# Nanobody design against a stress responsive A/B barrel domain

The target was the Stress responsive A/B Barrel Domain from Actinomycetes.

Target sequence: MTQITHVVLVAWKNGHETADARVGPALRELGRSVPGIVSLVEGRSSSPEGKEDGYDYGFVITFKDASARDAYLPHPHHQVVAGMIGDHAERVLVFDV

Starting nanobody, numbered sequentially rather than by an antibody scheme: QVQLQESGGGLEQAGDSLRLSCAASGLTFNVRLTGWFRQAPGKEREFVAYIRWYSDRTYYTNSVKGRFTISRDNAKNTVYLQMNSLKPEDTAVYYCARIGLRETGGEIKIIDYWGQGTQVTVSS

Predicted starting complex, target first:
Amino acid sequence: MTQITHVVLVAWKNGHETADARVGPALRELGRSVPGIVSLVEGRSSSPEGKEDGYDYGFVITFKDASARDAYLPHPHHQVVAGMIGDHAERVLVFDV
Amino acid sequence: QVQLQESGGGLEQAGDSLRLSCAASGLTFNVRLTGWFRQAPGKEREFVAYIRWYSDRTYYTNSVKGRFTISRDNAKNTVYLQMNSLKPEDTAVYYCARIGLRETGGEIKIIDYWGQGTQVTVSS
Repeated sequence: MTQITHVVLVAWKNGHETADARVGPALRELGRSVPGIVSLVEGRSSSPEGKEDGYDYGFVITFKDASARDAYLPHPHHQVVAGMIGDHAERVLVFDV
Repeated sequence: QVQLQESGGGLEQAGDSLRLSCAASGLTFNVRLTGWFRQAPGKEREFVAYIRWYSDRTYYTNSVKGRFTISRDNAKNTVYLQMNSLKPEDTAVYYCARIGLRETGGEIKIIDYWGQGTQVTVSS
């Protein structure tokens, strides 16, 4: 079974630029509570290239397989944290490999 | 303590409708989302539907889209699942859940409570 790397980039609304102070801890708890997550890394960009295109924050989840990713999407813990992100986010970009 | 009570389950024929209810009392955390799950014999519990606490946004598993509708009555602290066009595959114990966040000492915990379940049986 092939692992899935789930990449999410977030651009915060104006005035919400410190949302990661609450979203980060919630994401780390999410990574511990949902079956099939191998790892979860979150943070602000540390890239020196300056190519963030307005995205302030991101997280990467490695799932054990596509089935785990598919079960994660409707999982109630994910939906709670996704709602929290949506309260602060202007844009969200998702890219799975 | 938190108490969730499902009701409305029963035995139905394929094509029939049922409405499930979930009344809540004693909630002490910041509820963000409420929903329904089901567990068929020999199967793992699966997601059915959610409704967000502070909006009317809903989400459904694919197999029930267009047939099931989740709704809430905030005055009664009750969530409903309207189940139309029932199929034998819908046979399961249906559970309601309330999910929220708790902050304690700089940590965030995801907290959920579950009802005891109500049986829905659909014969062909």

All structures and effects on binding described here were computational judgments from predicted complexes, not measurements.

## L33F

Binder L33, in CDR1, lay against Q79 and V80 on a target helix. Mutating it to phenylalanine greatly reduced predicted binding, so the starting nanobody remained the current lead. The mutant could not be placed reliably on the target, possibly because a rigid ring was too bulky for the space leucine had filled.

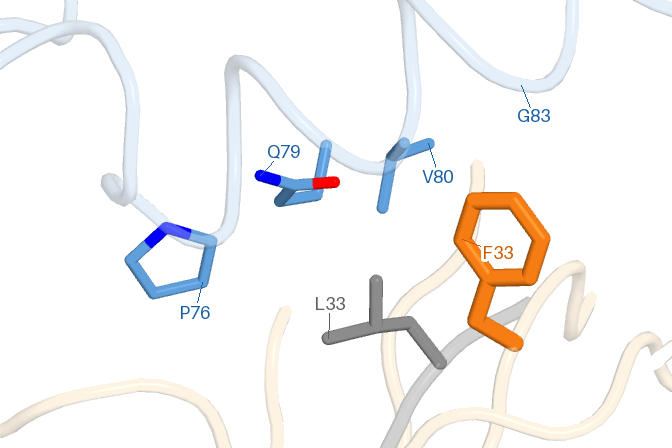
L33F near target P76, Q79, V80 and G83, with the old side chain gray, the new one orange and target residues blue. Dashes in these pictures mark polar contacts in a single prediction; some don't hold up in repeat predictions, and the text doesn't count them.

## I110G

In CDR3, I110 touched target E29, L30 and H77, spanning two helices. The glycine mutant was a far poorer predicted binder and was dropped. No dependable binding mode emerged. Removing the side chain probably left a gap between the helices and made the loop more flexible.

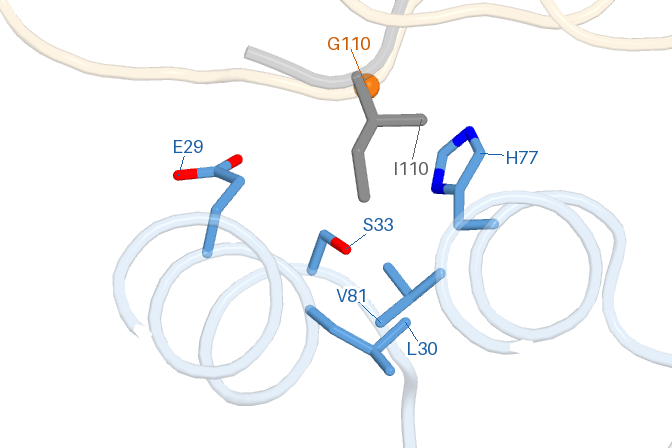
I110G with target E29, L30, S33, H77 and V81.

## K109N and D112H

This design changed two charged CDR3 residues: K109, which formed a salt bridge with target E29, and D112, which hydrogen-bonded to target H77. The modelled interaction got much weaker, and neither mutation was kept. The binder's position became uncertain. Losing either polar pairing could have been responsible, and this design could not separate them.

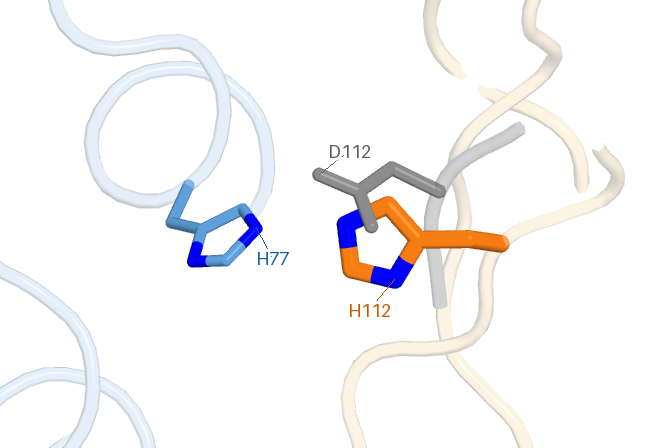
D112H beside target H77.

## L101V

L101 in CDR3 rested on target V80 and M84. Shortening it to valine left predicted binding essentially unchanged, and the current lead stayed. V101 only grazed those residues, but binder R32 gained contact with target M84 and binder L33 with target P76, which may have compensated.

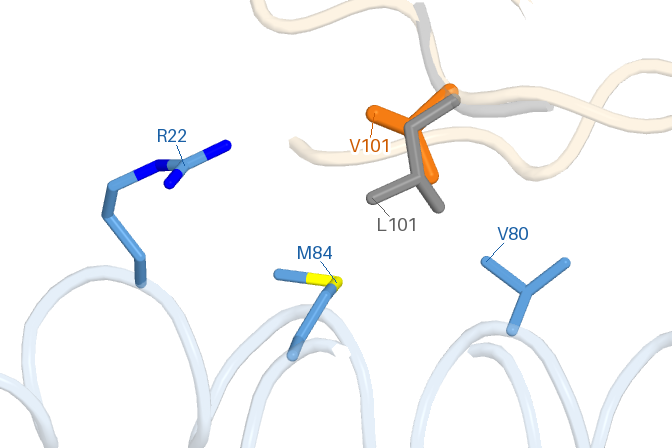
L101V with target R22, V80 and M84.

## I108L and I110G

Binder I108 covered target R22, P25 and A26, while I110 met target E29, L30 and H77. Changing them to leucine and glycine was expected to reduce affinity sharply, and the design was set aside. It yielded no trustworthy complex. I110G had done the same alone, so little could be learned about leucine at 108.

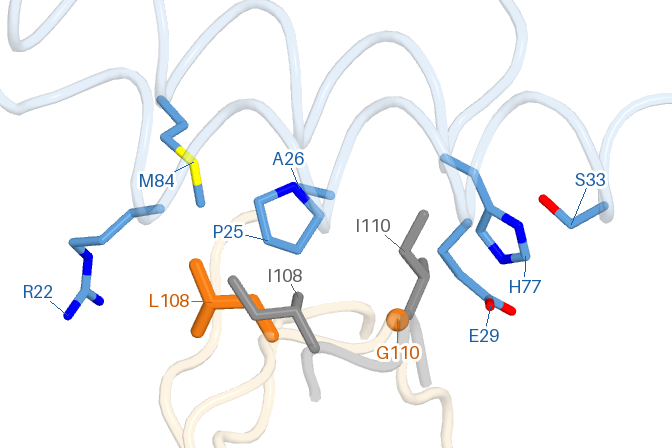
I108L and I110G with target R22, P25, A26, E29, S33, H77 and M84.

## Y50R and L101I

Y50 in CDR2 hydrogen-bonded to the backbone of target P74 and leaned against target P76 and Q79; L101 touched target V80 and M84. With arginine and isoleucine in their places, predicted binding fell steeply, and the current lead was retained. The docking was unreliable. Since position 101 had tolerated valine, replacing a flat ring with a flexible, charged chain at 50 was the likelier cause, though it was not tested alone.

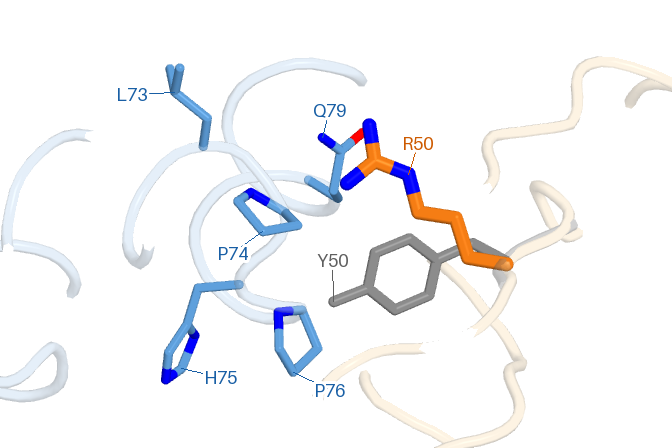
Y50R, overlaid on the earlier design's pose, with target L73, P74, H75, P76 and Q79.

## R32P

Binder R32, in CDR1, formed a salt bridge with target D87 and touched target V80, but also sat near the like charge of target R22. Proline made no appreciable difference to predicted binding and was not adopted. P32 had no lasting contact with the target, and binder R52 lost its hydrogen bond to the backbone of target Q79. Relief of charge repulsion may have offset these losses.

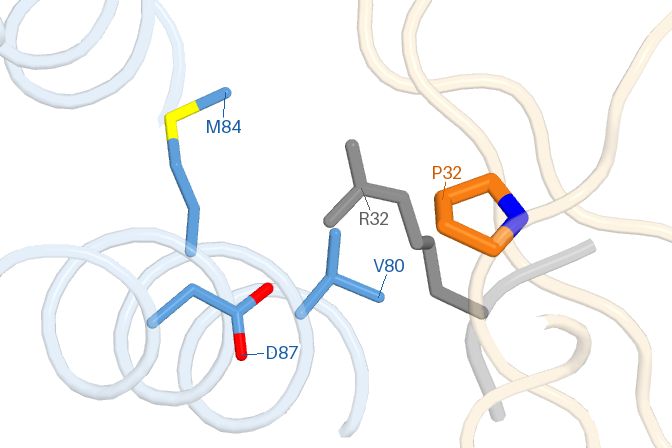
R32P with target V80, M84 and D87.

## L33S and R52N

Both positions faced the same target helix: binder L33 contacted Q79 and V80, and R52 in CDR2 hydrogen-bonded to the Q79 backbone. The double mutant was a poorer predicted binder and went no further. Its placement was uncertain. The shorter, polar side chains may have left this helix less well covered, but their separate effects were unknown.

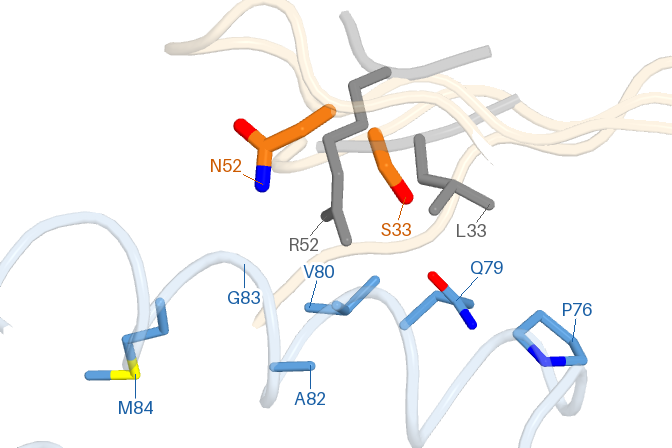
R52N and L33S with target P76, Q79, V80, A82, G83 and M84.

## I110F

Here I110, which contacted target E29, L30 and H77, became phenylalanine. The mutation was expected to enhance affinity greatly, and this design became the current lead. F110 kept those contacts and also reached target S33, V80 and V81, while binder L33 picked up target P76. The larger nonpolar ring apparently filled a groove between the helices that isoleucine had only partly occupied.

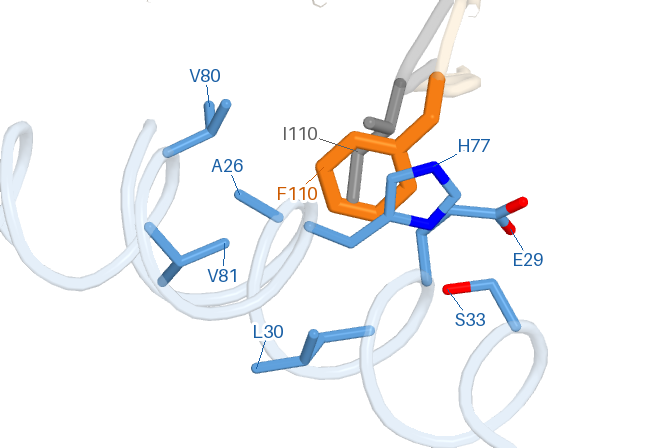
I110F with target A26, E29, L30, S33, H77, V80 and V81.

## F110M

Binder F110, seated among target E29, L30, S33, H77, V80 and V81, was changed to methionine. The modelled interaction got weaker, so phenylalanine stayed. M110 still touched target E29, H77 and V80 and made a backbone hydrogen bond to E29, but lost L30, S33 and V81. A slim, flexible chain probably filled the groove less completely than the ring.

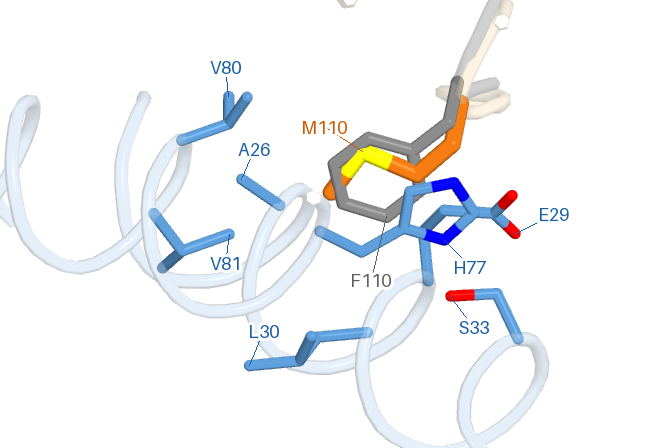
F110M with target A26, E29, L30, S33, H77, V80 and V81.

## F110H

Histidine was next to replace binder F110 in the groove lined by target L30, V80 and V81. Predicted binding was greatly reduced, and the current lead stood. No reliable arrangement of the complex was found. Histidine is aromatic but smaller and polar, and burying its nitrogens against these nonpolar residues was probably costly.

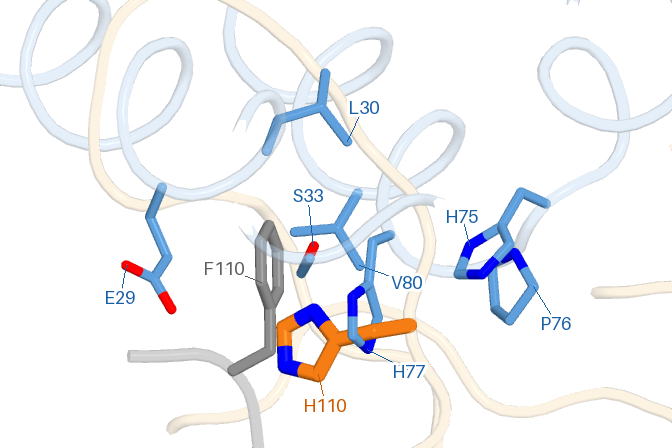
F110H, superimposed on the earlier design's pose, with target E29, L30, S33, H75, P76, H77 and V80.

## Y50F

This mutation removed the hydroxyl from binder Y50, which hydrogen-bonded to the backbone of target P74 and lay against target P76 and Q79. Predicted binding was about the same, and tyrosine was retained. F50 lost the hydrogen bond but kept the ring contacts. Binder L33 shifted from target P76 to Q79, and binder E107 gained a salt bridge with the target's R32. The ring seemed to matter more than the hydroxyl, although the new salt bridge could have masked a loss.

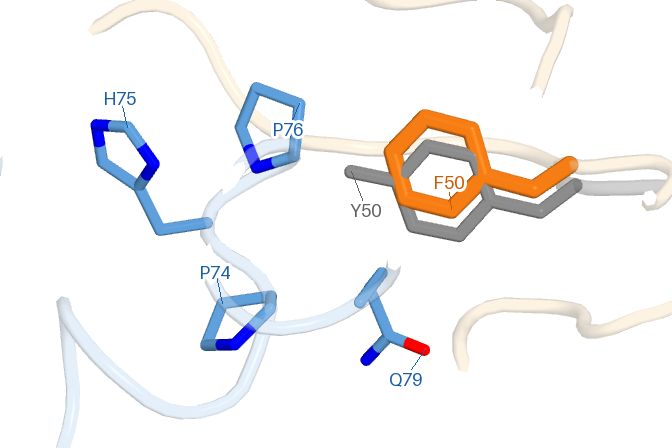
Y50F with target P74, H75, P76 and Q79.

## I99F and I108V

In the current lead's CDR3, I99 touched target P76 and V80, and I108 touched target P25 and A26. Mutating them to phenylalanine and valine gave a better predicted binder, which became the current lead. F99 retained only P76, and V108 only P25. Binder R32 gained contact with target M84, while binder E103 lost its salt bridge with target R22. These contacts did not explain the improvement, and neither mutation could be credited alone.

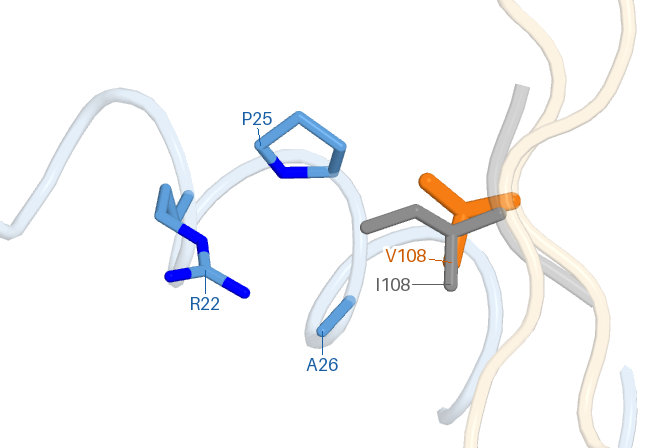
I108V with target R22, P25 and A26.

## L101V with F99, V108 and F110 in place

Binder L101, still against target V80 and M84, was again shortened to valine. This time predicted binding improved, and the mutation was carried into the current lead. V101 touched only M84, and the salt bridge between binder E103 and target R22 returned. The same mutation had been neutral in the starting nanobody, so its value depended on context. The smaller residue perhaps let the altered CDR3 settle more comfortably.

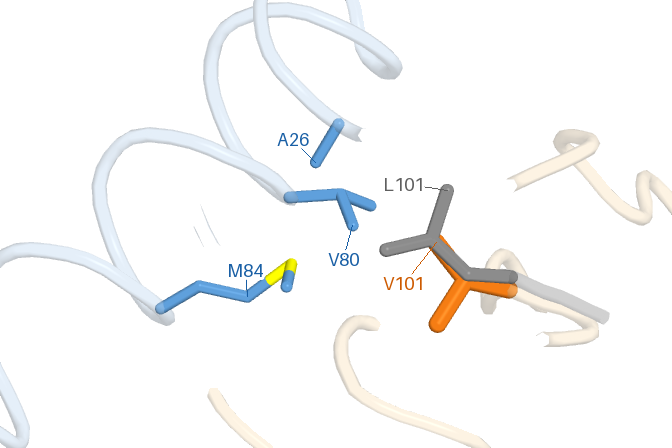
L101V with target A26, V80 and M84.

## V108I and F110I

This design restored both original isoleucines. In the current lead, V108 lay against target P25 and A26, and F110 spanned target E29, L30, S33, H77, V80 and V81. The reversion was expected to reduce affinity and was not kept. I108 added contact with target R22, but I110 reached only E29 and H77. Given the earlier effect of I110F alone, the emptier groove was the likely main cost.

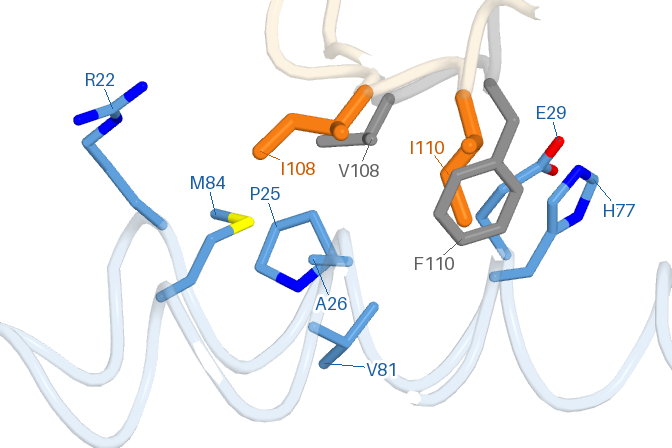
F110I and V108I with target R22, P25, A26, E29, H77, V81 and M84.

## R52Y

By this stage binder R52 only brushed target Q79, A82 and G83. With tyrosine there, predicted binding hardly changed, and the current lead was kept. Y52 hydrogen-bonded to target Q79, including its backbone, and rested on Q79 and G83; binder Y59 also met target P74. The added contacts brought no clear gain, perhaps because hydrogen bonds at an exposed edge largely replace bonds to water.

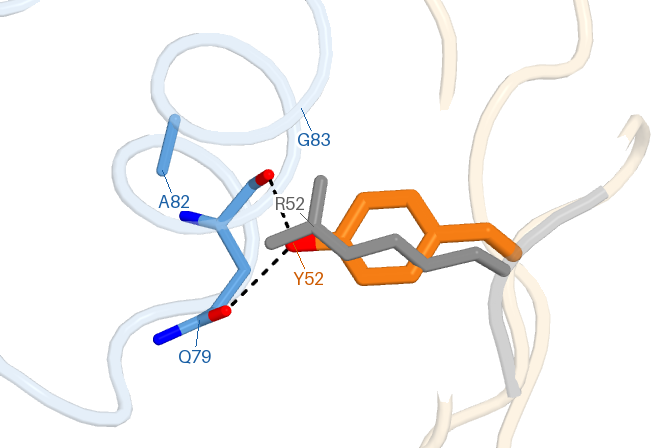
R52Y with target Q79, A82 and G83.

## F110S

Serine was substituted for binder F110, whose ring bridged the target helices carrying L30 and V81. The result was a much poorer predicted binder, and it was discarded. As with glycine, the nanobody could not be positioned with confidence. A small polar side chain presumably left the groove unfilled.

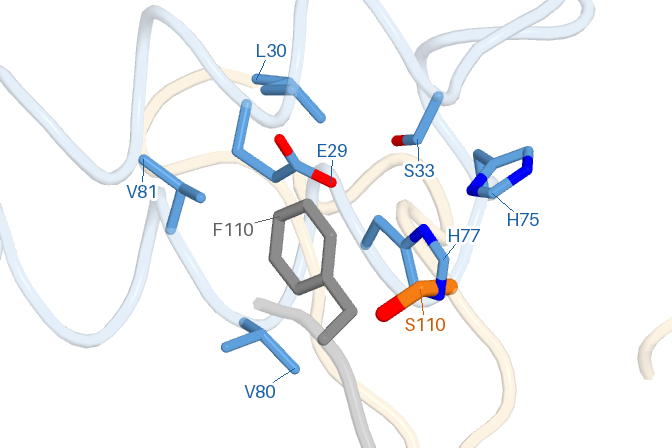
F110S, laid over the earlier design's pose, with target E29, L30, S33, H75, H77, V80 and V81.

## K109W

Binder K109, the salt-bridge partner of target E29, was mutated to tryptophan. The modelled interaction became far weaker, so lysine stayed. W109 found no consistent partner, binder D112 lost its packing against target H77, and binder R32 no longer sat near target R22. Together with the earlier design containing K109N, this suggested that a positive charge opposite E29 helped hold CDR3 in place.

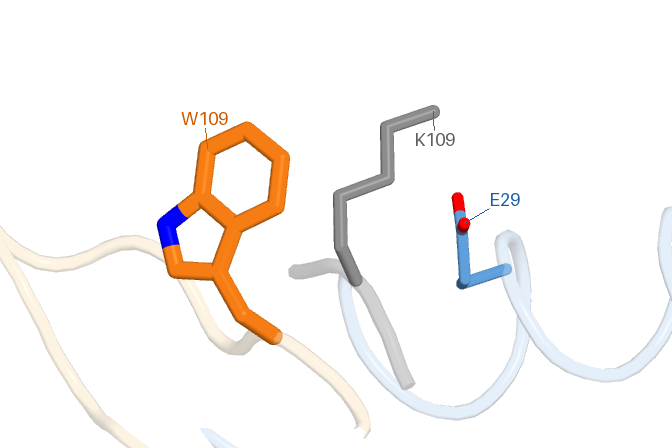
K109W beside target E29.

## F99M and V108E

Binder F99 contacted target P76, and V108 contacted target P25 and A26. Introducing methionine and glutamate reduced predicted binding markedly, and the current lead was unchanged. Both new residues kept those contacts, and E108 added a salt bridge with target R22. The target's R32 paired with binder E107 but also came near the like-charged binder K109. That repulsion, a charge against nonpolar P25 and A26, or loss of the ring at 99 could each have contributed; the contacts did not settle which.

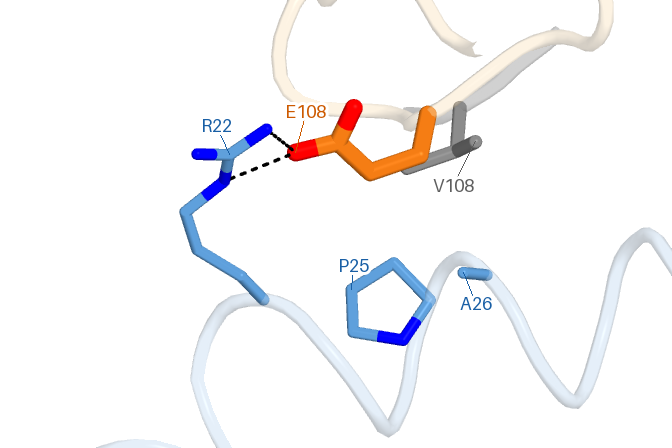
V108E with target R22, P25 and A26.

## The final design

The best design carried I99F, L101V, I108V and I110F, all in CDR3. It was a far better predicted binder than the starting nanobody, and its interface was modelled with confidence.

Final sequence: QVQLQESGGGLEQAGDSLRLSCAASGLTFNVRLTGWFRQAPGKEREFVAYIRWYSDRTYYTNSVKGRFTISRDNAKNTVYLQMNSLKPEDTAVYYCARFGVRETGGEVKFIDYWGQGTQVTVSS

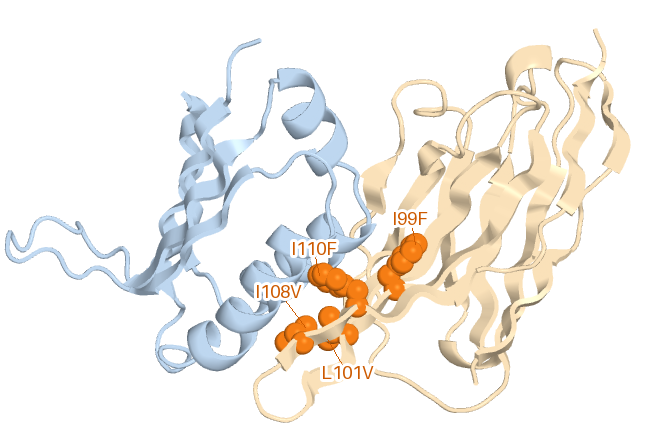
The final complex, with the target pale blue, the binder pale orange and side chains that differ from the start as orange spheres.

## What the target wants from a binder

Above all, the predictions favored a large, nonpolar ring at binder position 110, in the groove formed by target E29, L30, S33, H77, V80 and V81. Isoleucine and methionine were poorer substitutes, and histidine, serine and glycine much poorer. Beside it, they favored a positive charge at 109 opposite target E29. Binder D112 with target H77, and binder E103 with target R22, supplied further polar pairings, though neither was tested alone.

Around target P74, P76 and Q79, the preferred surface was aromatic: framework F37 and F47, which were never varied, F99, and tyrosine or phenylalanine at 50. Compact nonpolar residues suited the flanks, with leucine at 33 against target V80, valine at 101 against M84 and valine at 108 against P25 and A26. The support for F99 and V108 came as a pair, and V101 helped only in the altered CDR3. Positions 32 and 52 each tolerated a very different side chain.

The predictions argued against small or polar residues at 110, removing the charge at 109 and placing phenylalanine at 33. Arginine at 50 and glutamate at 108 were also suspect, although each appeared only alongside another mutation. Extra hydrogen bonds or salt bridges did not reliably improve predicted binding; the largest gain came from filling the nonpolar groove.